User: The target is dephospho-CoA kinase from Alphaproteobacteria, the enzyme that catalyses the last step of coenzyme A synthesis. The sequence may be one domain of it.
Target sequence: MIPFVLALGGYSESGKSSSARYLSTRGFARIKIAALYKRIYERVDTDLGFVAWSSWIDTENPEWIGERFVDELRAEAQRRSADRCTIESLYGDTLARELKRHFGDRFKVVFIDLDHGTRLKRQMEREGLSTIDEARAMMEPRDEMKRRWGADRVRTLADIVLRNDGAISDLHLKLDGLVASFA
The binder is a 64-residue minibinder.
Starting binder sequence: MKYDSSKGLPFFFVERDGDDFRFYLMRAIYKNGETVWEEVGETSDFEEGKKYEDIFLRYWEKYF

The predicted pose of the binder on its target:
């Protein structure tokens, strides 16, 4: 059985986690991509650490890792008795292409978009920081890392770019409408 | 290896040349409106590279 899979992308503090959390109250099993990669990693024989291996395998054998990821995702969805799930965080276009190949129309990518300045304010509030410069020091390097992983290409291939520029209740309404549009 | 986060949060990078891997522990400092990357360590040793990953994950896995 192949579940419906909604992949969430976005830069730091864009609302990905809030979106996944909300959708988990609406019948979606919330699944972390890194957790499934870690299960695969634990069964391979390699001298590489998990982070280096994850980066390496995506380029070295994308079909191999794609097949194992799909198997792990189906198994997790089945264990939770879920016919719908979200996966986060999608930063690489290689995995997205493999999932699209395996799932077809049952796989959709949503990029949660929010302006840089608003994301900084959210970072400051989340960490209890006293200045915007402290928030920049935490957020800017993380966003740069995500860009190096492929976040801009994920945005380009997204089926929907969802703007999160309002209140949390506006985000929930947009997510409800999005889910209804896939039905 | 103990990492002093007061100087900046740690990041892990890997470079590959064929079968040769090089692992970097980096920190990022926000200075004058831009990110400045500083090298904390560099190694081709896989076990030392795993120590760099452990440092990175201690601070960052909650954001994955």
């Amino acid at each position: 059985m192949i579940p419906f899979v909604l992949a969430l992308g976005g830069y730091s503090e864009s609302g990905k986690s809030s979106s996944a959390r909300y959708l988990s109250t609406r019948g979606f099993a919330r699944i972390k991509i890194a957790a499934l990669y870690k299960r695969i990693y634990e069964r391979v024989d390699t001298d590489l650490g998990f982070v280096a291996w994850s980066s390496w395998i995506d380029t070295e054998n994308p079909e191999w890792i794609g097949e194992r990821f799909v198997d792990e995702l189906r198994a997790e969805a089945q264990r939770r008795s879920a016919d719908r799930c979200t996966i986060e965080s999608l930063y690489g276009d290689t995995l997205a292409r493999e999932l699209k190949r395996h799932f077809g129309d049952r796989f959709k990518v949503v990029f949660i978009d929010l302006d840089h300045g608003t994301r900084l304010k959210r970072q400051m509030e989340r960490e209890g920081l006293s200045t915007i410069d402290e928030a920049r020091a935490m957020m800017e390097p993380r966003d740069e890392m995500k860009r190096r992983w492929g976040a801009d290409r994920v945005r380009t291939l997204a089926d929907i770019v969802l703007r999160n520029d309002g209140a949390i209740s506006d985000l929930h309404l947009k997510l409800d409408g999005l889910v209804a549009s896939f039905a | 290896m103990k990492y002093d986060s007061s100087k900046g949060l740690p990041f892990f990078f890997v470079e590959r040349d064929g079968d040769d891997f090089r692992f970097y522990l980096m920190r990022a400092i926000y200075k004058n409106g831009e990110t400045v990357w500083e090298e904390v360590g560099e190694t081709s040793d896989f076990e030392e590279g795993k120590k760099y990953e452990d440092i990175f994950l201690r601070y960052w896995e909650k954001y994955f």
Where does it sit on the target, and what holds it there?

Advisor: Every structure and every outcome discussed here is a computed prediction, not a laboratory measurement. In the model, three binder strands and one helix cover a largely helical face of the target. One side of the site is the stretch from the target's Asp47 to Glu60, including Leu48, Val51, Ala52 and Trp56. The other is its helical stretch from Arg136 to Trp149. The binder's Phe12, Phe21 and Phe23 meet the first side, along with Phe46, Glu53 and Phe56 from its helix. Its Phe11, Tyr30 and Trp37 meet the second. Arg16 of the binder also forms a salt bridge with the target's Glu60.

User: The first trial makes V14F/A28V, on binder strands 1 and 2. Could you advise me whether this weakens or strengthens the binder's predicted grip on the target?

Advisor: It strengthens it, by prediction, so both mutations carry forward into a new parent. Val14 touches only the target's Ala52, while Phe14 reaches Ala52, Ser55 and Trp56. At position 28, Ala rests on the target's Pro141, and Val adds Met145. A likely reason is that larger nonpolar side chains cover more of a nonpolar surface. The two mutations come together, so neither can claim the gain alone.

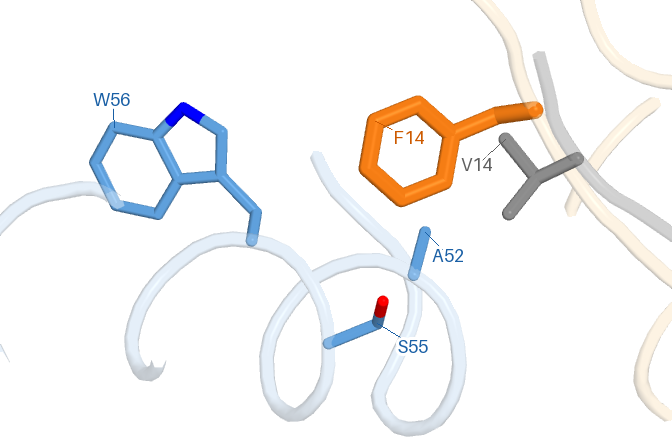
V14F on the binder, old side chain gray and new one orange, beside the target's Ala52, Ser55 and Trp56 in blue. In every panel, a dashed line is a polar contact in that particular model; the discussion ignores those that don't recur across predictions.

User: The second trial puts F12S/F23V into that parent, again on strands 1 and 2. Would this likely compromise the hold of the binder on the target?

Advisor: Yes, the predicted hold is badly compromised, and the parent stays. Phe12 sits against the target's Val51 and Ala52, but Ser12 only grazes Val51. Phe23 contacts Leu48, and Val23 keeps no steady contact. The modelled salt bridge between the binder's Arg16 and the target's Glu60 goes too. Probably the small replacements, one of them polar, leave nonpolar target surface uncovered. The pair doesn't show which loss matters more.

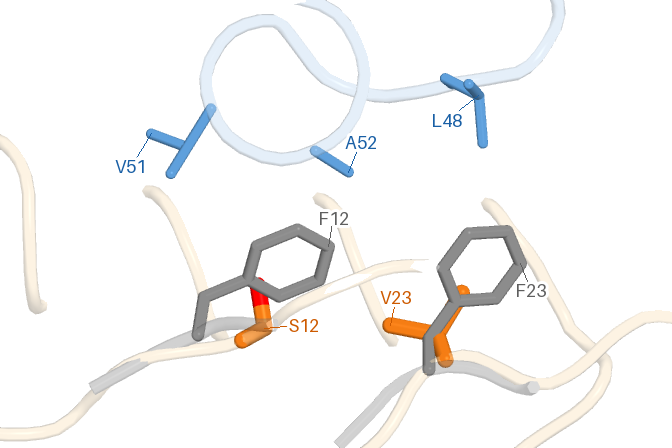
F12S and F23V on the binder, near the target's Leu48, Val51 and Ala52.

User: The next trial is F46I/L57V, both on the binder's helix. Does it hurt or help predicted binding?

Advisor: It hurts, according to the prediction, and the parent is kept. Phe46 lies against the target's Asp47 and Leu48, and Ile46 keeps only Asp47. Leu57 rests on Val51, which Val57 scarcely reaches. Both replacements are nonpolar but smaller, so lost contact area is a reasonable inference. The mutations aren't separated here.

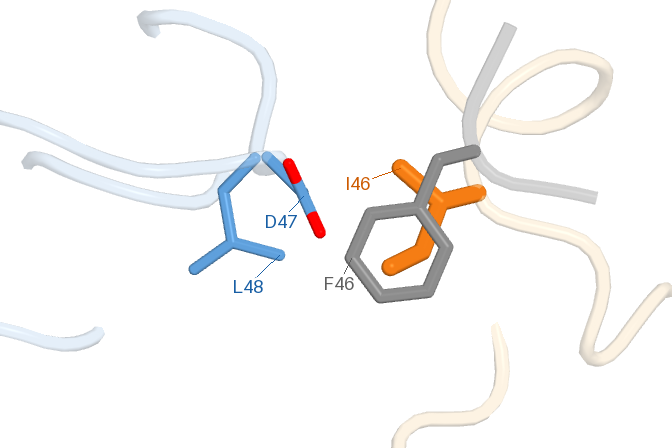
F46I on the binder's helix, near the target's Asp47 and Leu48.

User: Then F14M/F46H/F56Q, one mutation on strand 1 and two on the helix. Is this variant predicted to be a stronger or weaker binder than the parent?

Advisor: Weaker, by prediction, so none of the three is kept. Met14 still meets the target's Ala52 and Trp56 but loses Ser55. His46 gains a hydrogen bond to the backbone of Asp47 while giving up Leu48. Phe56 contacts Val51 and Trp149, and Gln56 merely skims them. Polar His and Gln probably suit these nonpolar neighbors less well than Phe, though the trial can't divide the blame.

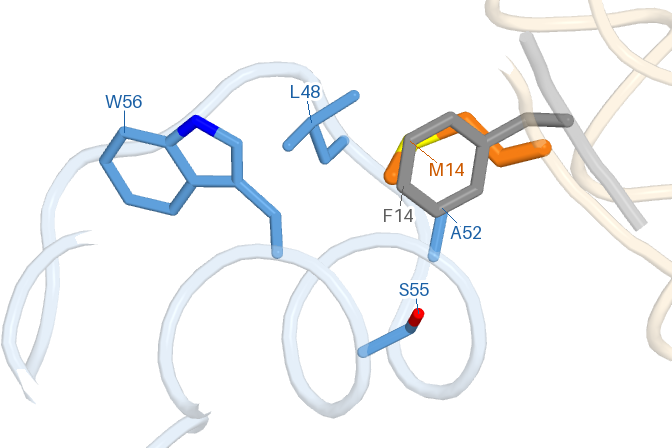
F14M on binder strand 1, near the target's Leu48, Ala52, Ser55 and Trp56.

User: What about F14H/V28L/Y30K, on strands 1 and 2? Does it weaken or strengthen the predicted grip?

Advisor: It weakens it in the model, and the parent stands. His14 holds on to Ala52 but not Ser55 or Trp56. Leu28 keeps Pro141 and exchanges Met145 for Glu144. Tyr30 lies across the target's Arg136, Ala137, Glu140 and Pro141, whereas Lys30 has no steady contact. Lys and the target's Arg136 are both positively charged, so repulsion may contribute. With three mutations at once, that remains a suspicion.

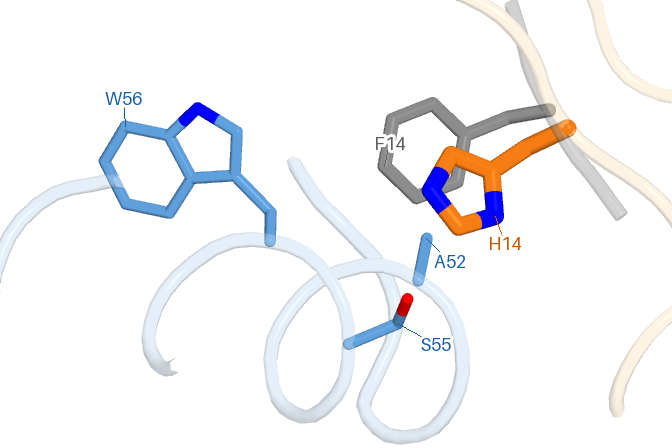
F14H on the binder, near the target's Ala52, Ser55 and Trp56.

User: The next trial is F13W/F64M, on strand 1 and in the loop at the binder's C-terminal end. Would it likely compromise the hold?

Advisor: Unlikely; the predicted hold stays about the same, and the parent is retained. Neither Phe13 nor Trp13 has a steady target contact. Met64 still rests on the target's Ala34 and Trp149, as Phe64 does. Its backbone hydrogen bond moves from Lys32 to Ser89. Met is also a sizable nonpolar side chain, which may be why it substitutes acceptably here.

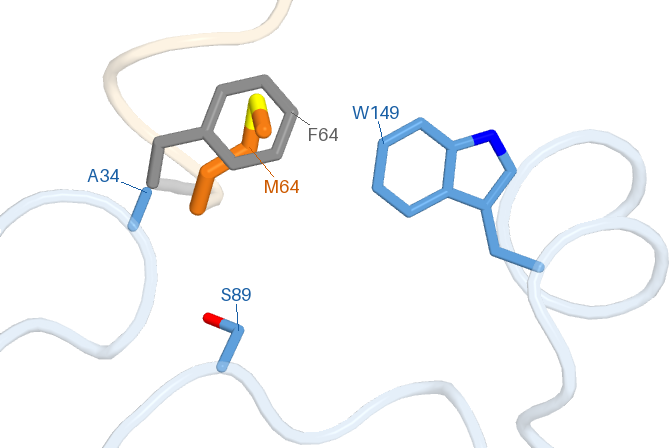
F64M in the binder's terminal loop, near the target's Ala34, Ser89 and Trp149.

User: Now F21L/Y59S, on strand 2 and the helix. Does it hurt or help predicted binding?

Advisor: It hurts, by prediction, and is dropped. Phe21 touches the target's Leu48 and Trp56, but Leu21 only brushes Leu48. Arg16 of the binder loses its contact with Trp56 as well. Position 59 has no steady target contact before or after. Leu lacks the aromatic ring and bulk of Phe, which plausibly explains the lost contact at 21. Even so, an effect of Y59S within the binder itself can't be excluded.

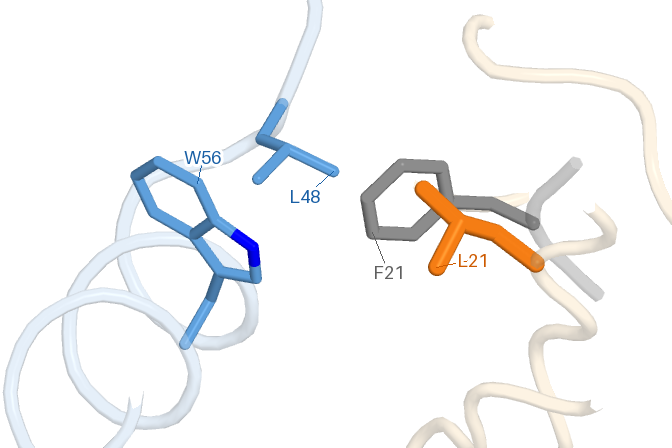
F21L on binder strand 2, near the target's Leu48 and Trp56.

User: The next variant is L9Q/L57W/F64T, on strand 1, the helix and the terminal loop. Is it predicted to be stronger or weaker than the parent?

Advisor: Weaker, in the prediction, so the parent is unchanged. Leu9 contacts the target's Pro141 and Arg142. Gln9 keeps Pro141 and adds a hydrogen bond to the backbone of Met138. Trp57 leaves Val51 for Ala34 and Phe50. Thr64 keeps the backbone hydrogen bond to Lys32 and the contact with Trp149, but loses Ala34. Thr's smaller size may account for that last loss, though the contacts don't reveal which mutation drives the result.

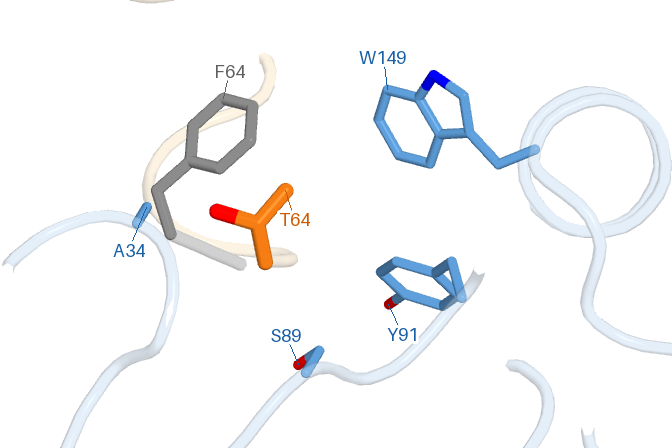
F64T in the binder's terminal loop, near the target's Ala34, Ser89, Tyr91 and Trp149.

User: Then F21M/F46M, on strand 2 and the helix. Does this weaken or strengthen the predicted grip?

Advisor: It weakens it, by prediction, and neither mutation is kept. Met21 retains the target's Leu48 but loses Trp56. Met46 touches the same two residues as Phe46, Asp47 and Leu48. Meanwhile, the salt bridge from the binder's Arg16 to the target's Glu60 disappears from the model. Met has no aromatic ring to set against Trp56, a possible reason for the loss at 21. The share owed to F46M is unknown.

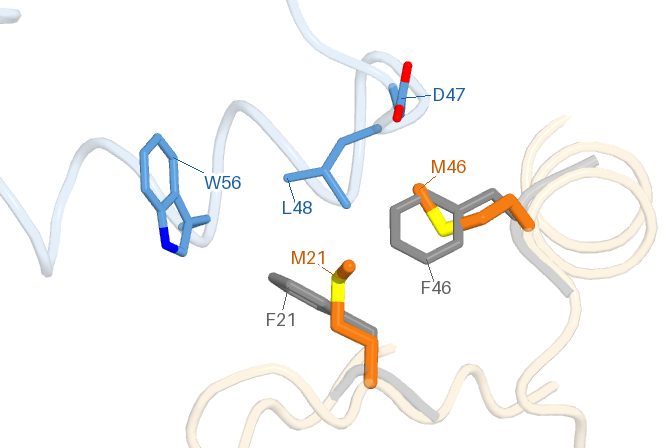
F21M and F46M on the binder, near the target's Asp47, Leu48 and Trp56.

User: The next trial is F21A/E53M, again on strand 2 and the helix. Would it likely compromise the hold?

Advisor: Yes, severely, according to the prediction, and the parent remains. In the parent, Glu53 rests on the target's Gly49 and Val51, and its side chain hydrogen-bonds to the backbone of Phe50, Val51 and Ala52. For this variant the model can't place the binder with confidence, so its contacts can't be read. Met can't replace Glu's hydrogen bonds, and Ala is far smaller than Phe. Either change could plausibly be costly, and the trial doesn't separate them.

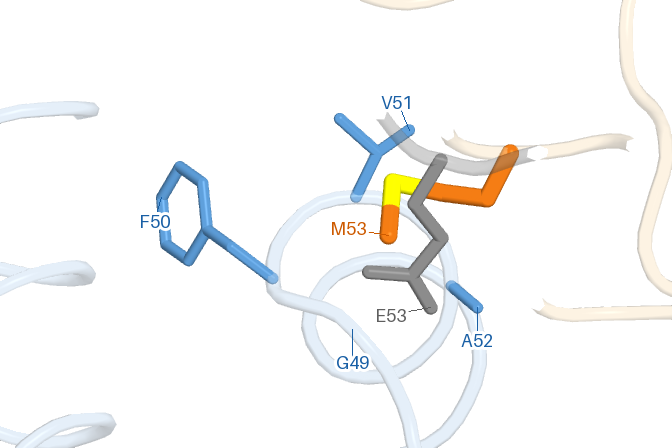
E53M on the binder's helix, near the target's Gly49, Phe50, Val51 and Ala52.

User: Now F12V/F46L/L57E, one on strand 1 and two on the helix. Does it hurt or help predicted binding?

Advisor: It hurts badly in the prediction, and all three are discarded. Val12 has no steady contact where Phe12 met the target's Val51 and Ala52. Leu46 keeps Asp47 but loses Leu48. Glu57 still touches Val51 and forms a salt bridge with the target's Lys38. That new charge pair evidently doesn't rescue the variant. Loss of nonpolar bulk at 12 and 46 is a plausible cause, but not an isolated one.

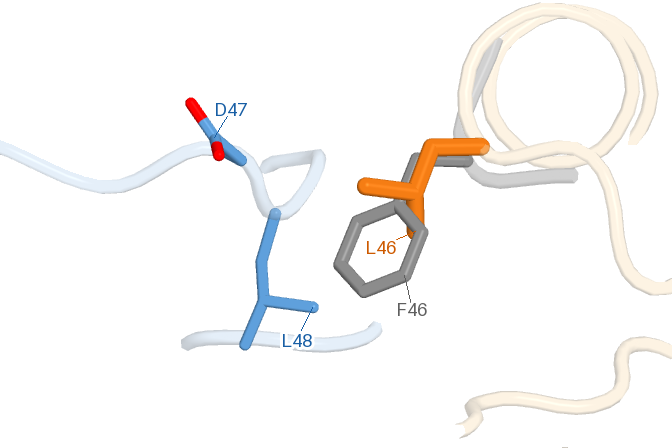
F46L on the binder's helix, near the target's Asp47 and Leu48.

User: What of F14L/Y30N/F46H, on strand 1, strand 2 and the helix? Is it predicted to be stronger or weaker than the parent?

Advisor: Weaker, by prediction, and the parent is kept. Leu14 reaches Ala52 but no longer Ser55 or Trp56. Asn30 keeps the target's Arg136 and Ala137 while losing Glu140 and Pro141. His46 keeps Asp47 and Leu48 and adds hydrogen bonds to Asp47, including its backbone. The smaller side chains at 14 and 30 probably cover less surface, and the gains at 46 don't offset the combined result.

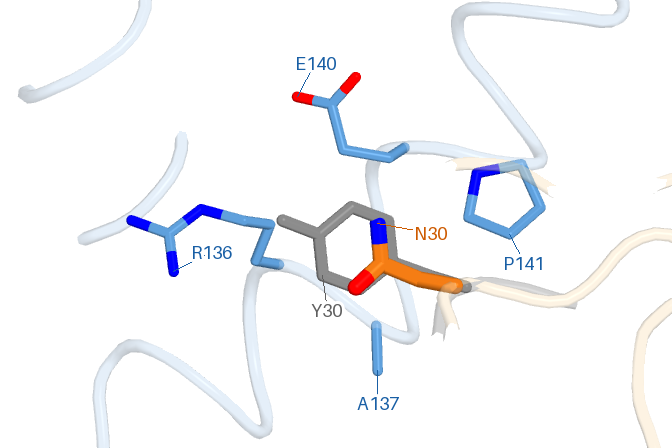
Y30N on binder strand 2, near the target's Arg136, Ala137, Glu140 and Pro141.

User: The next trial is W37S/E53W/Y63V, on strand 3 and at two helix positions. Does it weaken or strengthen the predicted grip?

Advisor: It weakens it greatly in the model, and nothing carries forward. In the parent, Trp37 lies on the target's Glu144 and Arg148, Glu53 makes its hydrogen bonds to the target's backbone, and Tyr63 has a backbone hydrogen bond to Ser89. The variant has no reliably predicted placement, so its new contacts are unknown. Trp can't reproduce Glu's charge or its paired oxygens, a likely handicap at 53. The other two mutations may matter just as much.

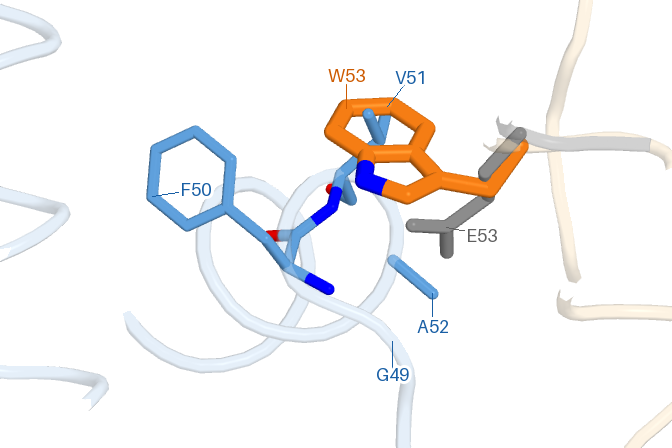
E53W laid onto the parent's pose, near the target's Gly49, Phe50, Val51 and Ala52.

User: Then Y3F/T35V/W37F, with one mutation in a binder loop and two on strand 3. Would it likely compromise the hold?

Advisor: Unlikely; the predicted hold tightens, and all three mutations enter the new parent. Thr35 touches only the target's Glu144, while Val35 meets Glu140, Pro141 and Glu144. Phe37 keeps Trp37's contacts with Glu144 and Arg148. Position 3 has no steady target contact either way. Val is less polar than Thr, which may suit Pro141 better. The gain still belongs to the trio, not to T35V alone.

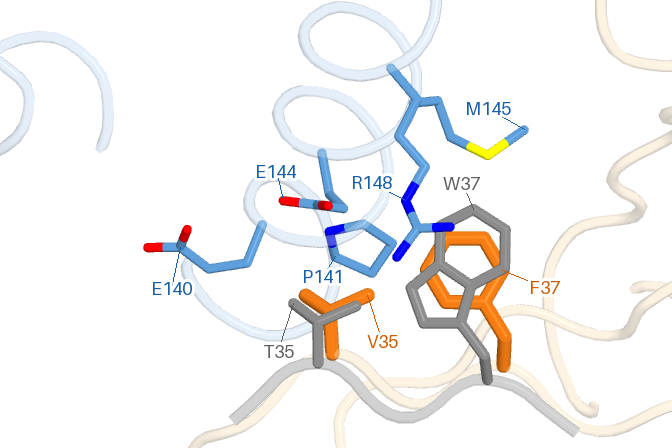
T35V and W37F on binder strand 3, near the target's Glu140, Pro141, Glu144, Met145 and Arg148.

User: Into this parent goes L9Y/I29R, on strands 1 and 2. Does it hurt or help predicted binding?

Advisor: Neither; the prediction puts it level with the parent, which stays. Leu9 contacts the target's Arg142, whereas Tyr9 turns to Pro141 and Met145. Ile29 has no steady contact, and Arg29 just grazes Pro141. Tyr may simply exchange one modest patch of contact for another.

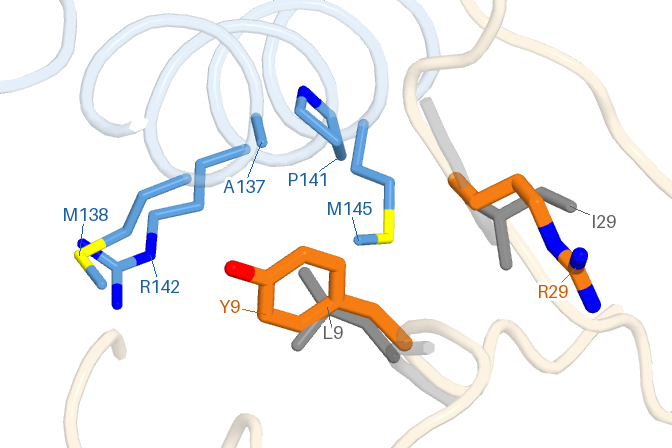
L9Y and I29R on the binder, near the target's Ala137, Met138, Pro141, Arg142 and Met145.

User: The next trial is L9H/F56Y, on strand 1 and the helix. Is the variant predicted to be stronger or weaker than the parent?

Advisor: Weaker, by prediction, so the parent holds. His9 exchanges Arg142 for Pro141. Tyr56 keeps Phe56's contacts with the target's Val51 and Trp149 and adds a hydrogen bond to Trp149. Elsewhere, the binder's Tyr63 loses its backbone hydrogen bond to Ser89. These contacts don't clearly explain the decline, and the two mutations can't be told apart.

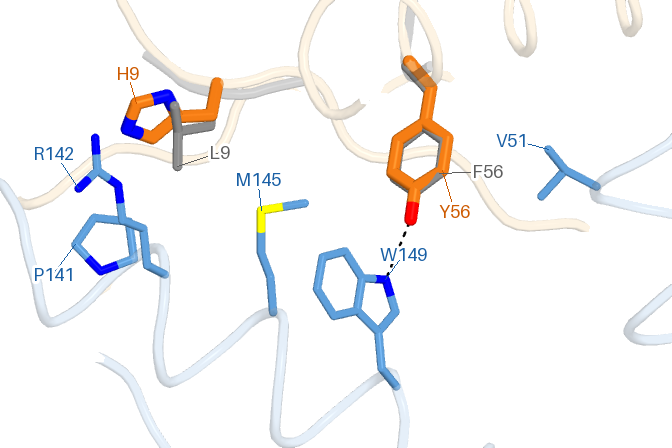
L9H and F56Y on the binder, near the target's Val51, Pro141, Arg142, Met145 and Trp149.

User: Now F12L/F14Y, both on strand 1. Does it weaken or strengthen the predicted grip?

Advisor: It weakens it, in the prediction, and both are dropped. Leu12 keeps the target's Val51 but loses Ala52. Tyr14 keeps Ala52 and Trp56, loses Ser55, and gains a hydrogen bond to the backbone of Trp56. Leu's smaller, nonaromatic side chain may fill the space at 12 less well. Whether Tyr14 helps or harms is hidden by the pairing.

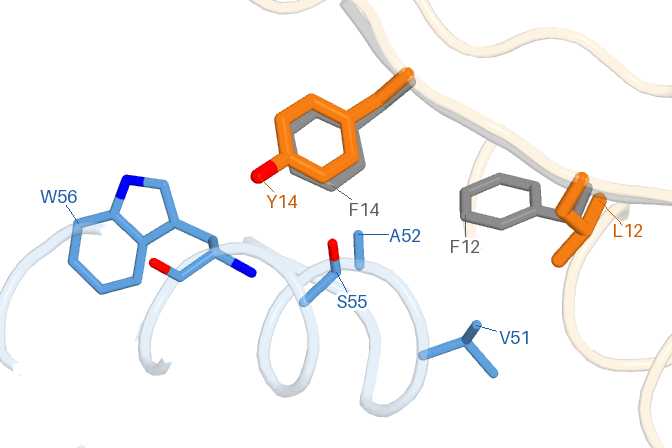
F12L and F14Y on binder strand 1, near the target's Val51, Ala52, Ser55 and Trp56.

User: And L9Y/D20K/I29R, on strands 1 and 2? Would it likely compromise the hold?

Advisor: Unlikely; the predicted hold is about the same, and the parent is retained. Tyr9 again leaves Arg142 for Pro141, and Arg29 again barely meets Pro141. Position 20 has no steady target contact as Asp or as Lys. L9Y/I29R without D20K also matches the parent, so reversing the charge at 20 seems to matter little in this setting.

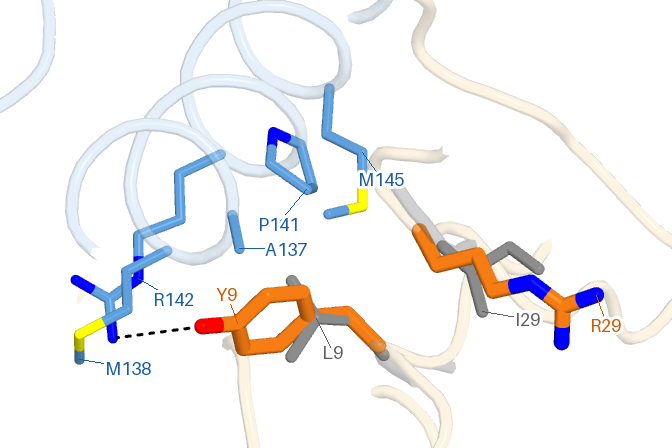
L9Y and I29R, from the variant that also carries D20K, near the target's Ala137, Met138, Pro141, Arg142 and Met145.

User: Which design is the overall best, then?

Advisor: It is the parent from the Y3F/T35V/W37F trial, which also carries V14F/A28V. It is predicted to bind far better than the starting design, with a confidently modelled interface.
Final binder sequence: MKFDSSKGLPFFFFERDGDDFRFYLMRVIYKNGEVVFEEVGETSDFEEGKKYEDIFLRYWEKYF

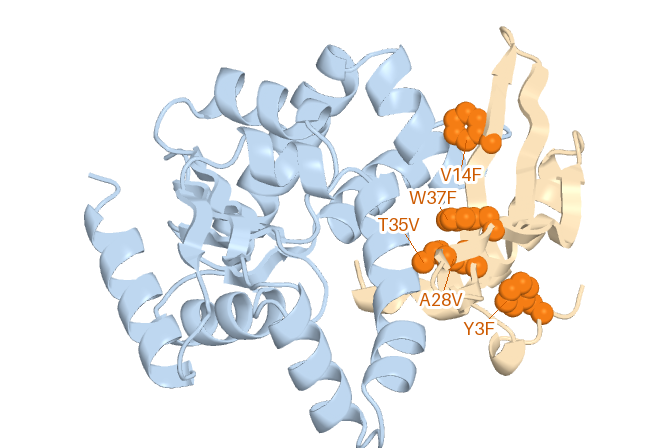
The whole final complex, target pale blue and binder pale orange, with the side chains that differ from the start as orange spheres.

User: What does this target want from a binder?

Advisor: The predictions favor a broad nonpolar surface with a few well-placed polar groups. Toward the target's Leu48, Val51, Ala52 and Trp56, they favor Phe at binder positions 12, 14, 21 and 46. Every replacement tried there from the improved parents belongs to a weaker variant, though always alongside other mutations. Phe56 fits the same pattern, with Gln and Tyr both in weaker variants. At 57, Leu looks preferable to Val, Trp or Glu, with the same caution.

Glu53 appears valuable for its hydrogen bonds to the target's backbone, and both variants that replace it fare far worse. Arg16 is never mutated, but its salt bridge with Glu60 is worth preserving.

Toward the target's Arg136 to Arg148 stretch, the favored set is Val28, Tyr30, Val35 and Phe37. Avoid Lys or Asn at 30, as far as the combined trials can tell. Position 9 accepts Leu or Tyr, while Gln and His appear only in weaker variants. Position 64 seems to tolerate Met.

Above all, avoid trimming or adding polarity to the buried Phe positions in the hope that a new hydrogen bond will compensate. In these predictions, variants that try it still come out weaker.